# Antibody side-chain swaps against a cyclic-phosphate processing Receiver domain-containing protein

This site on the cyclic-phosphate processing Receiver domain-containing protein asked one antibody Fv to satisfy opposite charges at once. A basic loop lay at one end, an acidic loop and a glutamate-rich helix at the other, and aromatic side chains and exposed backbone ran between them.

Target: MSYDMFLDDERLPPTNRPGKPERDWVIVRSYQQAVDYIEENGFPRFISFDHDLGEAKETGYDFAKWLISQDIDKMWMPEDFDFYVHSQNPIGKLNIEKAFESYFNYLEMQSEKL

Starting Fv: VH: QVQLQESGPGLVKPSETLSLTCTVSGGSVLTYDVRLGWIRQPPGKGLEWIGSINDYERATYNPSLKSRVTISVDTSKNQFSLKMNSMTAADTAVYYCARLERSTSGGGKEQVSRFIQYWGQGTLVTVSS VL: QSALTQPPSVSGAPGQRVAISCTGSSAISGGGNGVHWYQQLPRTAPKLLIYGNSNRASGVPDRFSGSQSGTSASLVITGLQPEDEADYFCQSYHERSRRAVFGTGTKVTVL

Predicted structure:
Amino acid sequence: MSYDMFLDDERLPPTNRPGKPERDWVIVRSYQQAVDYIEENGFPRFISFDHDLGEAKETGYDFAKWLISQDIDKMWMPEDFDFYVHSQNPIGKLNIEKAFESYFNYLEMQSEKL
Amino acid sequence: QVQLQESGPGLVKPSETLSLTCTVSGGSVLTYDVRLGWIRQPPGKGLEWIGSINDYERATYNPSLKSRVTISVDTSKNQFSLKMNSMTAADTAVYYCARLERSTSGGGKEQVSRFIQYWGQGTLVTVSS
Amino acid sequence: QSALTQPPSVSGAPGQRVAISCTGSSAISGGGNGVHWYQQLPRTAPKLLIYGNSNRASGVPDRFSGSQSGTSASLVITGLQPEDEADYFCQSYHERSRRAVFGTGTKVTVL
């Protein structure tokens, strides 16, 4: 069953945005909550990431790296998986975006060899 | 019923930037799980995918064009746009805006992959010195 | 992945049957039902004809049909009419790259 995930230690997803569609979010508050939910329910179709998760050790970037490492092993990421980074931390945002960009380029390179 | 209409200049000088706008009527420009795209067709030739943008406004581009293309959305005007830098004669084409949708096939749970439900009428852009 | 391969042209007399193939270098795919077809009349925008291999778009006559097997898809026009003279394009969608991949196009001529 596909679902959308919102990772943020404090905030709720914005609602009632003019001219923009709503999502039915699964909200997780920490790296460990996000990992636990995915291990139980499978890989989401869409994730909106925060980077800074309060006092927790792990960040949204750590979660992005974990997701990629799991897909390398299990190949379970939906082909239509997509994401957004709602974090206002510019370094964290760039790191998450670059991690997925690099991984998607790697996957596309493998597909072109076929 | 959704309708798409391109607007913009028909003539662009070499090295200049093309700017096209697609106005959406009969529906919202951003809709859950709908992509908005741009496609071009050089005269007498086939269709070339330029890029598309999702309902969270993240764009994906044809790798051969990526360095000079930007797709954006203006929800207040119910429009989306194409900007293409460094135009050359090879970029002369009819440009179409497009709305890509999915469908679930009847009787099953499988999704149909994305197809273009709605096309704009197209606008000819000529690149001439 | 490059364009999907179609014959450059096919022809038939009014009332006859024509078929257009669409093939890729690998299995044609897309969320379980992956090949779509467009009709492009001269100097007009393409129009959706068939989606998901075999589903006719609204208003499309039942003389148009589509199918898919293995790495190939087919559009068939029966009872060919003069107004069917047009270019026809197949299209698949690559989910991971978010890219529409078009066929090379086929000109249908009505004799």

All structures and effects on binding were computational judgments of a predicted interface, not measurements. Numbering is sequential along each chain. Antibody residues carry VH or VL, and residues without a chain label belong to the target.

## VH L30G / VL E95L

VH L30G with VL E95L was predicted to be severely damaging relative to the starting Fv, the initial baseline. VL L95 still lay against E79 and D80 and removed a charge repulsion with D80, while VH position 30 only grazed the basic loop either way. VL R96 lost a hydrogen bond to the P78 backbone, but the contacts hardly explained so large a drop.

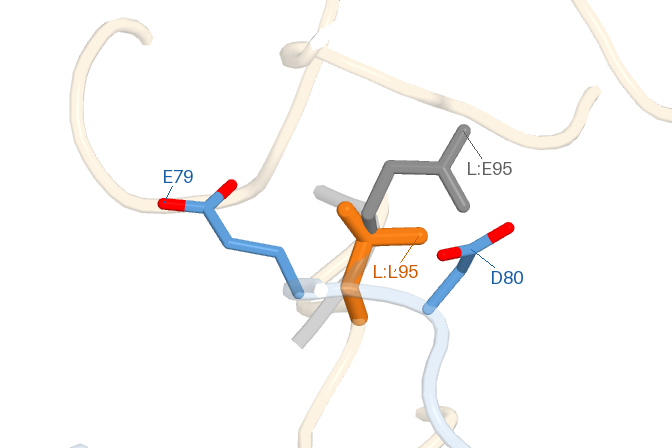
VL E95L beside target E79 and D80, with the old side chain gray, the new one orange and target residues blue. Only one of the repeated predictions is pictured each time, with dashes for its possible hydrogen bonds; the text goes by what most predictions agree on, which may be fewer bonds.

## VH Y32E/D33L

The VH Y32E/D33L mutant was predicted to be damaging. VH Y32 had hydrogen-bonded to D4 and rested against P21 and R23; glutamate kept only the P21 contact and brought a negative charge near D4. VH L33 gave up the salt bridge to R45. Either change could have outweighed the polar contacts gained elsewhere.

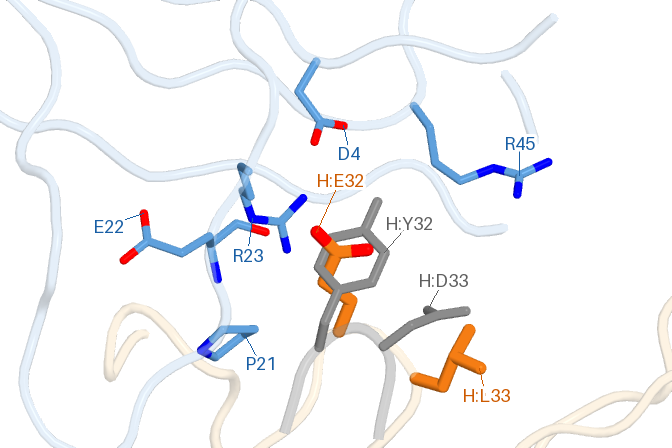
VH Y32E/D33L with target D4, P21, R23 and R45.

## VL S97T

On its own, VL S97T was predicted to be highly damaging. The serine had only brushed E108, and the mutant could not be placed reliably on the target, leaving the cause unclear.

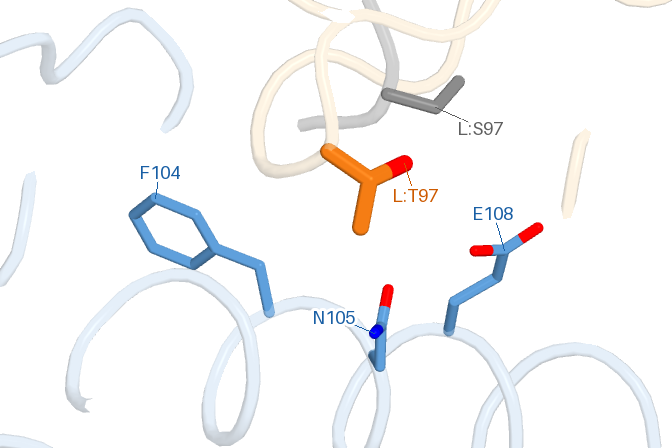
VL S97T near target F104, N105 and E108.

## VH R35Y

VH R35Y was predicted to be advantageous and became the baseline. The arginine had skimmed D82, and the tyrosine made similarly faint contact with R45 and D80. The Fv shifted, pairing VH D55 with R45 and letting VH Y56 take over the D4 hydrogen bond from VH Y32. The benefit may have come from this repositioning, or from having less positive charge near R45.

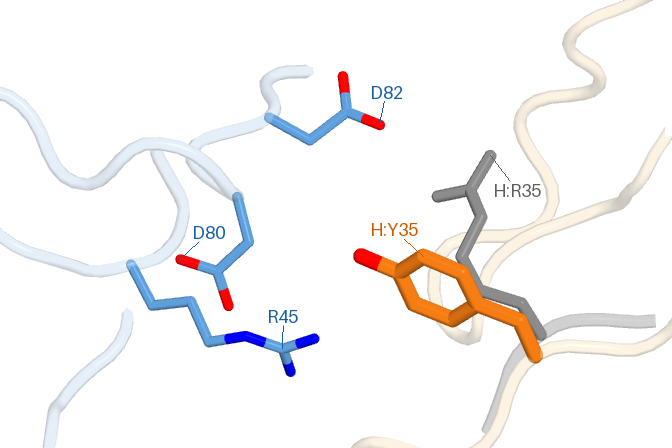
VH R35Y with target R45, D80 and D82.

## VH D33Y / VL S97T

Combining VH D33Y with VL S97T was predicted to be advantageous, and both swaps were carried forward. VH D33 had formed a salt bridge with R45 but sat close to acidic D80. The tyrosine packed against R45, F46 and D80 and hydrogen-bonded to the backbone of R45, D80 and D82, suggesting that a neutral, polar ring suited this patch of mixed charge.

The pose moved again, VH Y32 recovered D4, and VL T97 touched F104 and hydrogen-bonded to E108. Given its earlier result alone, the threonine's effect apparently depended on the surrounding sequence or pose.

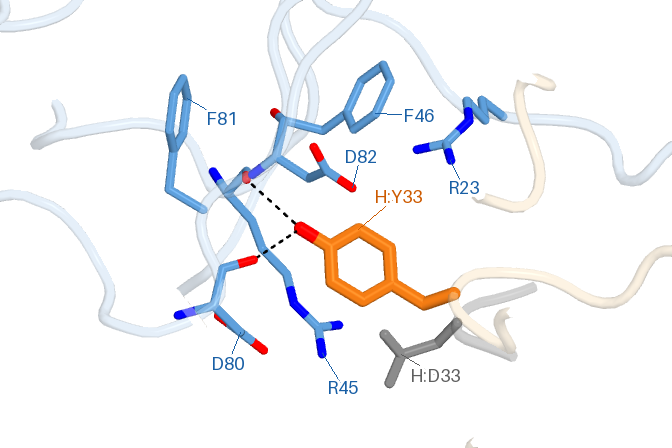
VH D33Y with target R45, F46, D80 and D82, the old binder overlaid on the new pose.

## VH Y56N / VL R96Y

The prediction for VH Y56N with VL R96Y was strongly damaging. VH Y56 had nestled among R17, R23, W25, F46 and Y84, whereas asparagine only touched F46 and hydrogen-bonded to R23. VL Y96 exchanged a hydrogen bond to the M77 backbone for broader packing. Lost aromatic contact in VH was a plausible cause, although the pose also shifted.

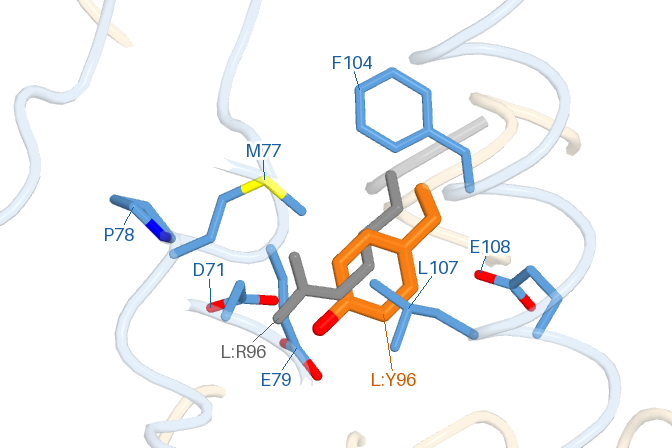
VL R96Y with target M77, E79, F104 and L107.

## VL H94D/E95L

VL H94D/E95L was predicted to be very damaging. VL H94 had hydrogen-bonded to E108, but aspartate held no stable contact, perhaps because the acidic helix repelled it. VL L95 preserved the packing against E79 and D80.

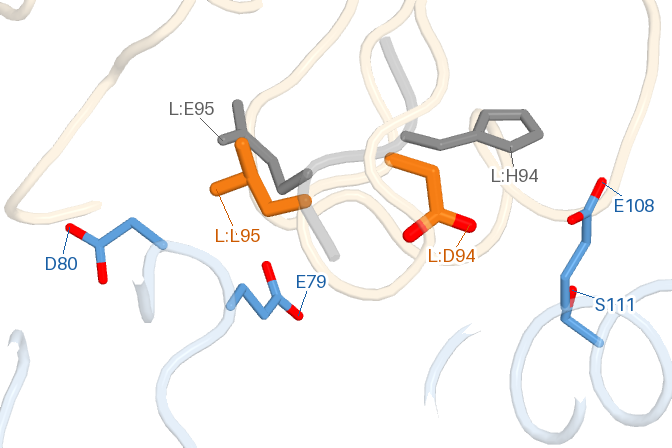
VL H94D/E95L with target E79, D80 and E108.

## VH Y33W / VL R96L

VH Y33W with VL R96L was predicted to be tolerated, with no clear change, so the baseline stood. Tryptophan lost the tyrosine's backbone hydrogen bonds but covered R45, F46 and D82. VL L96 likewise lost its bond to M77 while lying against M77, E79, F81 and F104. Nonpolar contact may have compensated.

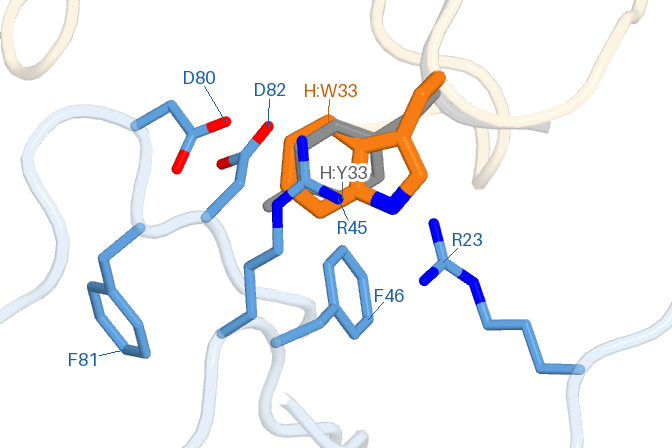
VH Y33W with target R45, F46 and D82.

## VH L30M/Y35F

The VH L30M/Y35F pair was predicted to be severely damaging. In the baseline, VH Y35 had come to hydrogen-bond with D82, which phenylalanine, lacking the hydroxyl, could not do. VH M30 loosened the contact with P21, and VH Y33 lost several interactions. The hydroxyl probably mattered, though this mutant did not isolate it.

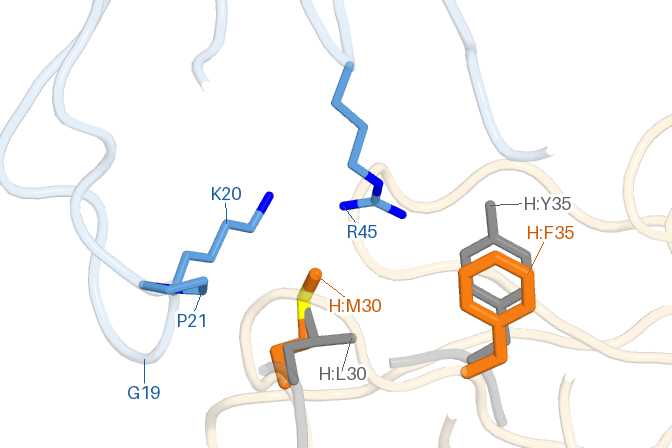
VH L30M/Y35F with target G19, K20, P21 and R45, the old binder overlaid on the new pose.

## VH R58N/L100G

VH R58N/L100G was also predicted to be highly damaging. VH R58 had formed a salt bridge with D82, bonded to the F83 backbone and lain along F83 and Y84. The shorter, neutral asparagine merely touched D82. VH position 100 had no stable target contact either way, but glycine may have loosened CDR-H3 and contributed to the accompanying shift in pose.

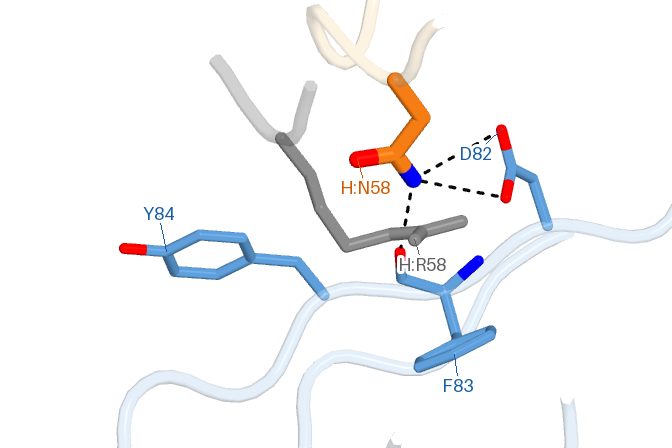
VH R58N with target D82, F83 and Y84.

## VL R98Y

The single swap VL R98Y was predicted to be tolerated, roughly matching the baseline, and was not kept. Tyrosine replaced the D82 salt bridge with hydrogen bonds to D82 and the F81 backbone, and reached F104. A positive charge therefore seemed dispensable here.

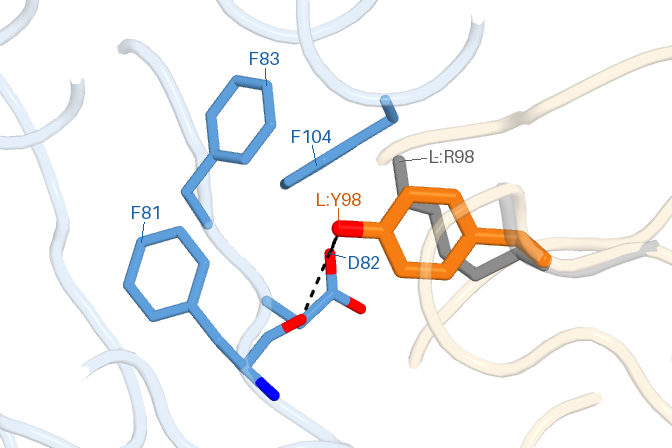
VL R98Y with target F81, D82 and F104.

## VH Y32W/Y56R

VH Y32W/Y56R was predicted to be strongly damaging. It removed both the tyrosine bonded to D4 and the one seated against W25, F46 and Y84. No dependable arrangement of the complex emerged, so the new side chains could not be interpreted.

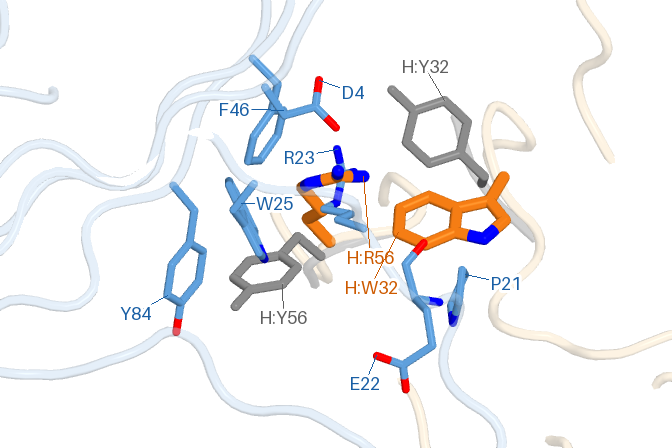
VH Y32W/Y56R with target D4, R23, W25, F46 and Y84, the mutant overlaid on the earlier design's pose.

## VL H94Y/R98K

Together, VL H94Y/R98K were predicted to be advantageous and entered the baseline. VL Y94 stayed against E108 but moved its hydrogen bond to E112. VL K98 traded the D82 salt bridge for a bond to the F81 backbone while still touching D82, and VL S26 gained contact with S111. Wider coverage of the helix may have helped, but neither swap was tested alone.

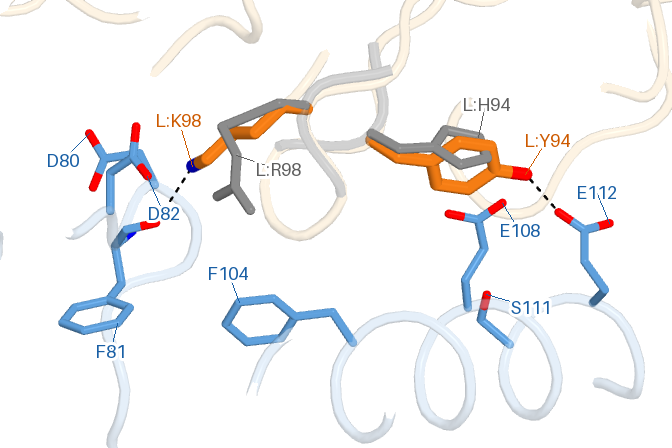
VL H94Y/R98K with target F81, D82, E108 and E112.

## VH Y33D/Y56F

The VH Y33D/Y56F mutant was predicted to be very damaging. VH D33 restored the R45 salt bridge at the expense of the tyrosine's packing and backbone bonds. VH F56 retained W25, F46 and Y84 but lost R17, and VH Y32 let go of D4. The larger loss of contacts at VH position 33 made it the likelier cause.

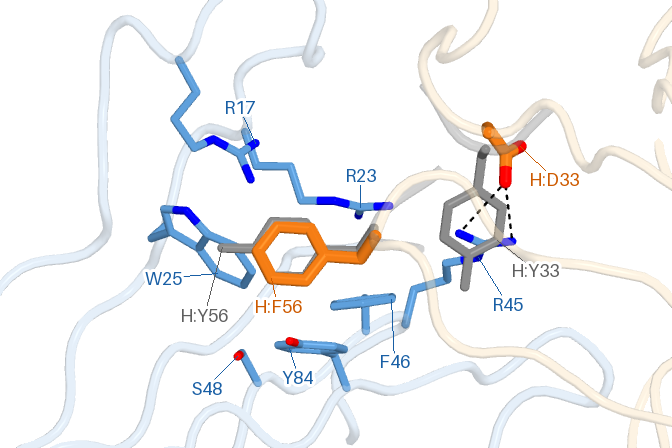
VH Y33D/Y56F with target R17, W25, R45, F46 and Y84.

## VH Y35W/Y56N

For VH Y35W/Y56N, the predicted effect was severely damaging. VH W35 lost the D82 hydrogen bond and found no lasting replacement. VH N56 bonded to R23 and D82 but left R17, W25 and Y84. The new polar contacts apparently could not make up for the two tyrosines.

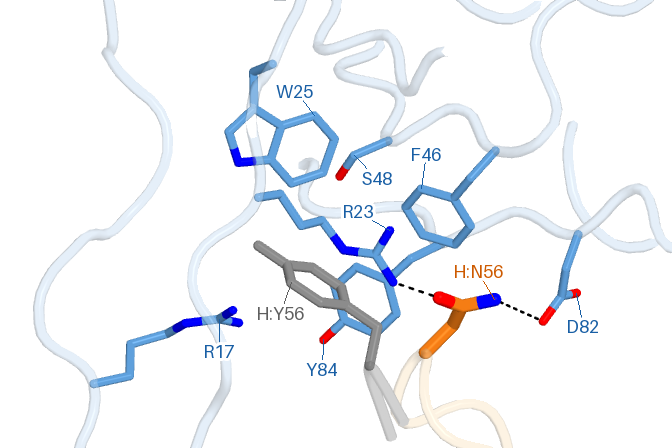
VH Y56N with target R23, W25, F46, D82 and Y84.

## VH Y32F / VL Y94W

Pairing VH Y32F with VL Y94W was predicted to be damaging. Both rings still met the target, VH F32 at P21, E22 and R23 and VL W94 at E108 and S111. However, the hydrogen bonds to D4 and E112 disappeared, along with several VH Y33 contacts, suggesting that at least one hydroxyl was useful.

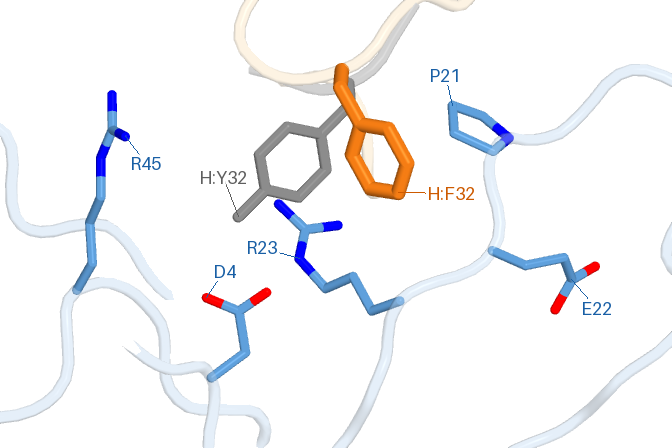
VH Y32F with target D4, P21, E22 and R23.

## VH Y35I / VL S26D

VH Y35I with VL S26D was predicted to be highly damaging. Isoleucine lost the bond to D82, and VH N54 lost its packing there and its bond to the F83 backbone. VL D26 touched S111, E112 and L114 without the serine's hydrogen bonds to S111 and E112, and its charge probably suited that acidic stretch poorly.

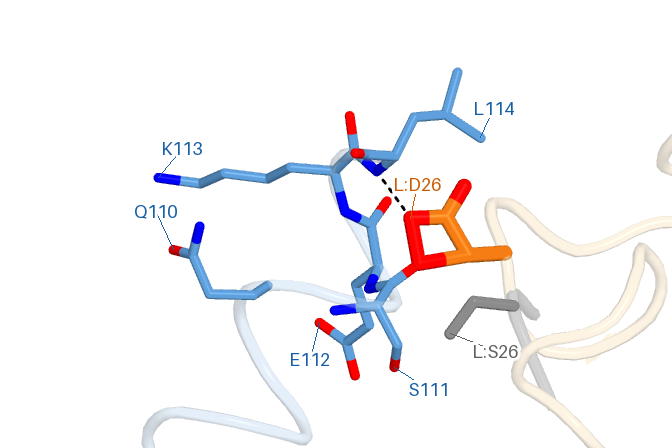
VL S26D with target S111, E112 and L114.

## VH D33Y/R35Y / VL H94Y/S97T/R98K

The best design carried these five swaps, which together were predicted to be strongly advantageous over the starting Fv.

Final Fv: VH: QVQLQESGPGLVKPSETLSLTCTVSGGSVLTYYVYLGWIRQPPGKGLEWIGSINDYERATYNPSLKSRVTISVDTSKNQFSLKMNSMTAADTAVYYCARLERSTSGGGKEQVSRFIQYWGQGTLVTVSS VL: QSALTQPPSVSGAPGQRVAISCTGSSAISGGGNGVHWYQQLPRTAPKLLIYGNSNRASGVPDRFSGSQSGTSASLVITGLQPEDEADYFCQSYYERTKRAVFGTGTKVTVL

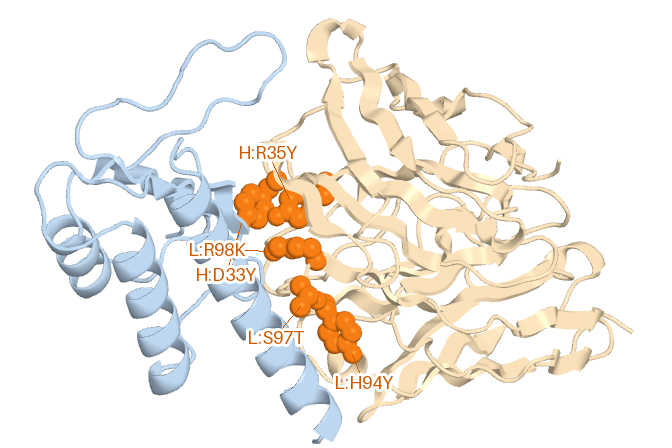
The final complex, with the target pale blue, the Fv pale orange and side chains that differ from the start as orange spheres.

## What the target wanted

The predictions favored tyrosines that could pack, hydrogen-bond or do both without adding charge: VH Y32 at D4, VH Y33 between R45 and D80, VH Y35 at D82, and VH Y56 against W25, F46 and Y84. VH R58 added a long, basic side chain spanning D82 to Y84. Along the helix, the favored design offered neutral hydroxyls from VL S26, VL Y94 and VL T97.

There appeared to be some latitude. VL position 98 accepted arginine, tyrosine or lysine, and VH W33 with VL L96 was tolerated.

The predictions disfavored mutants that placed new acids near D4, D80 or the acidic helix, shortened VH Y56 or VH R58, or replaced VH Y35 with a side chain lacking its hydroxyl. Most of these swaps came in pairs, so their individual costs remained inferences, and VH R35Y was the only gain seen in isolation.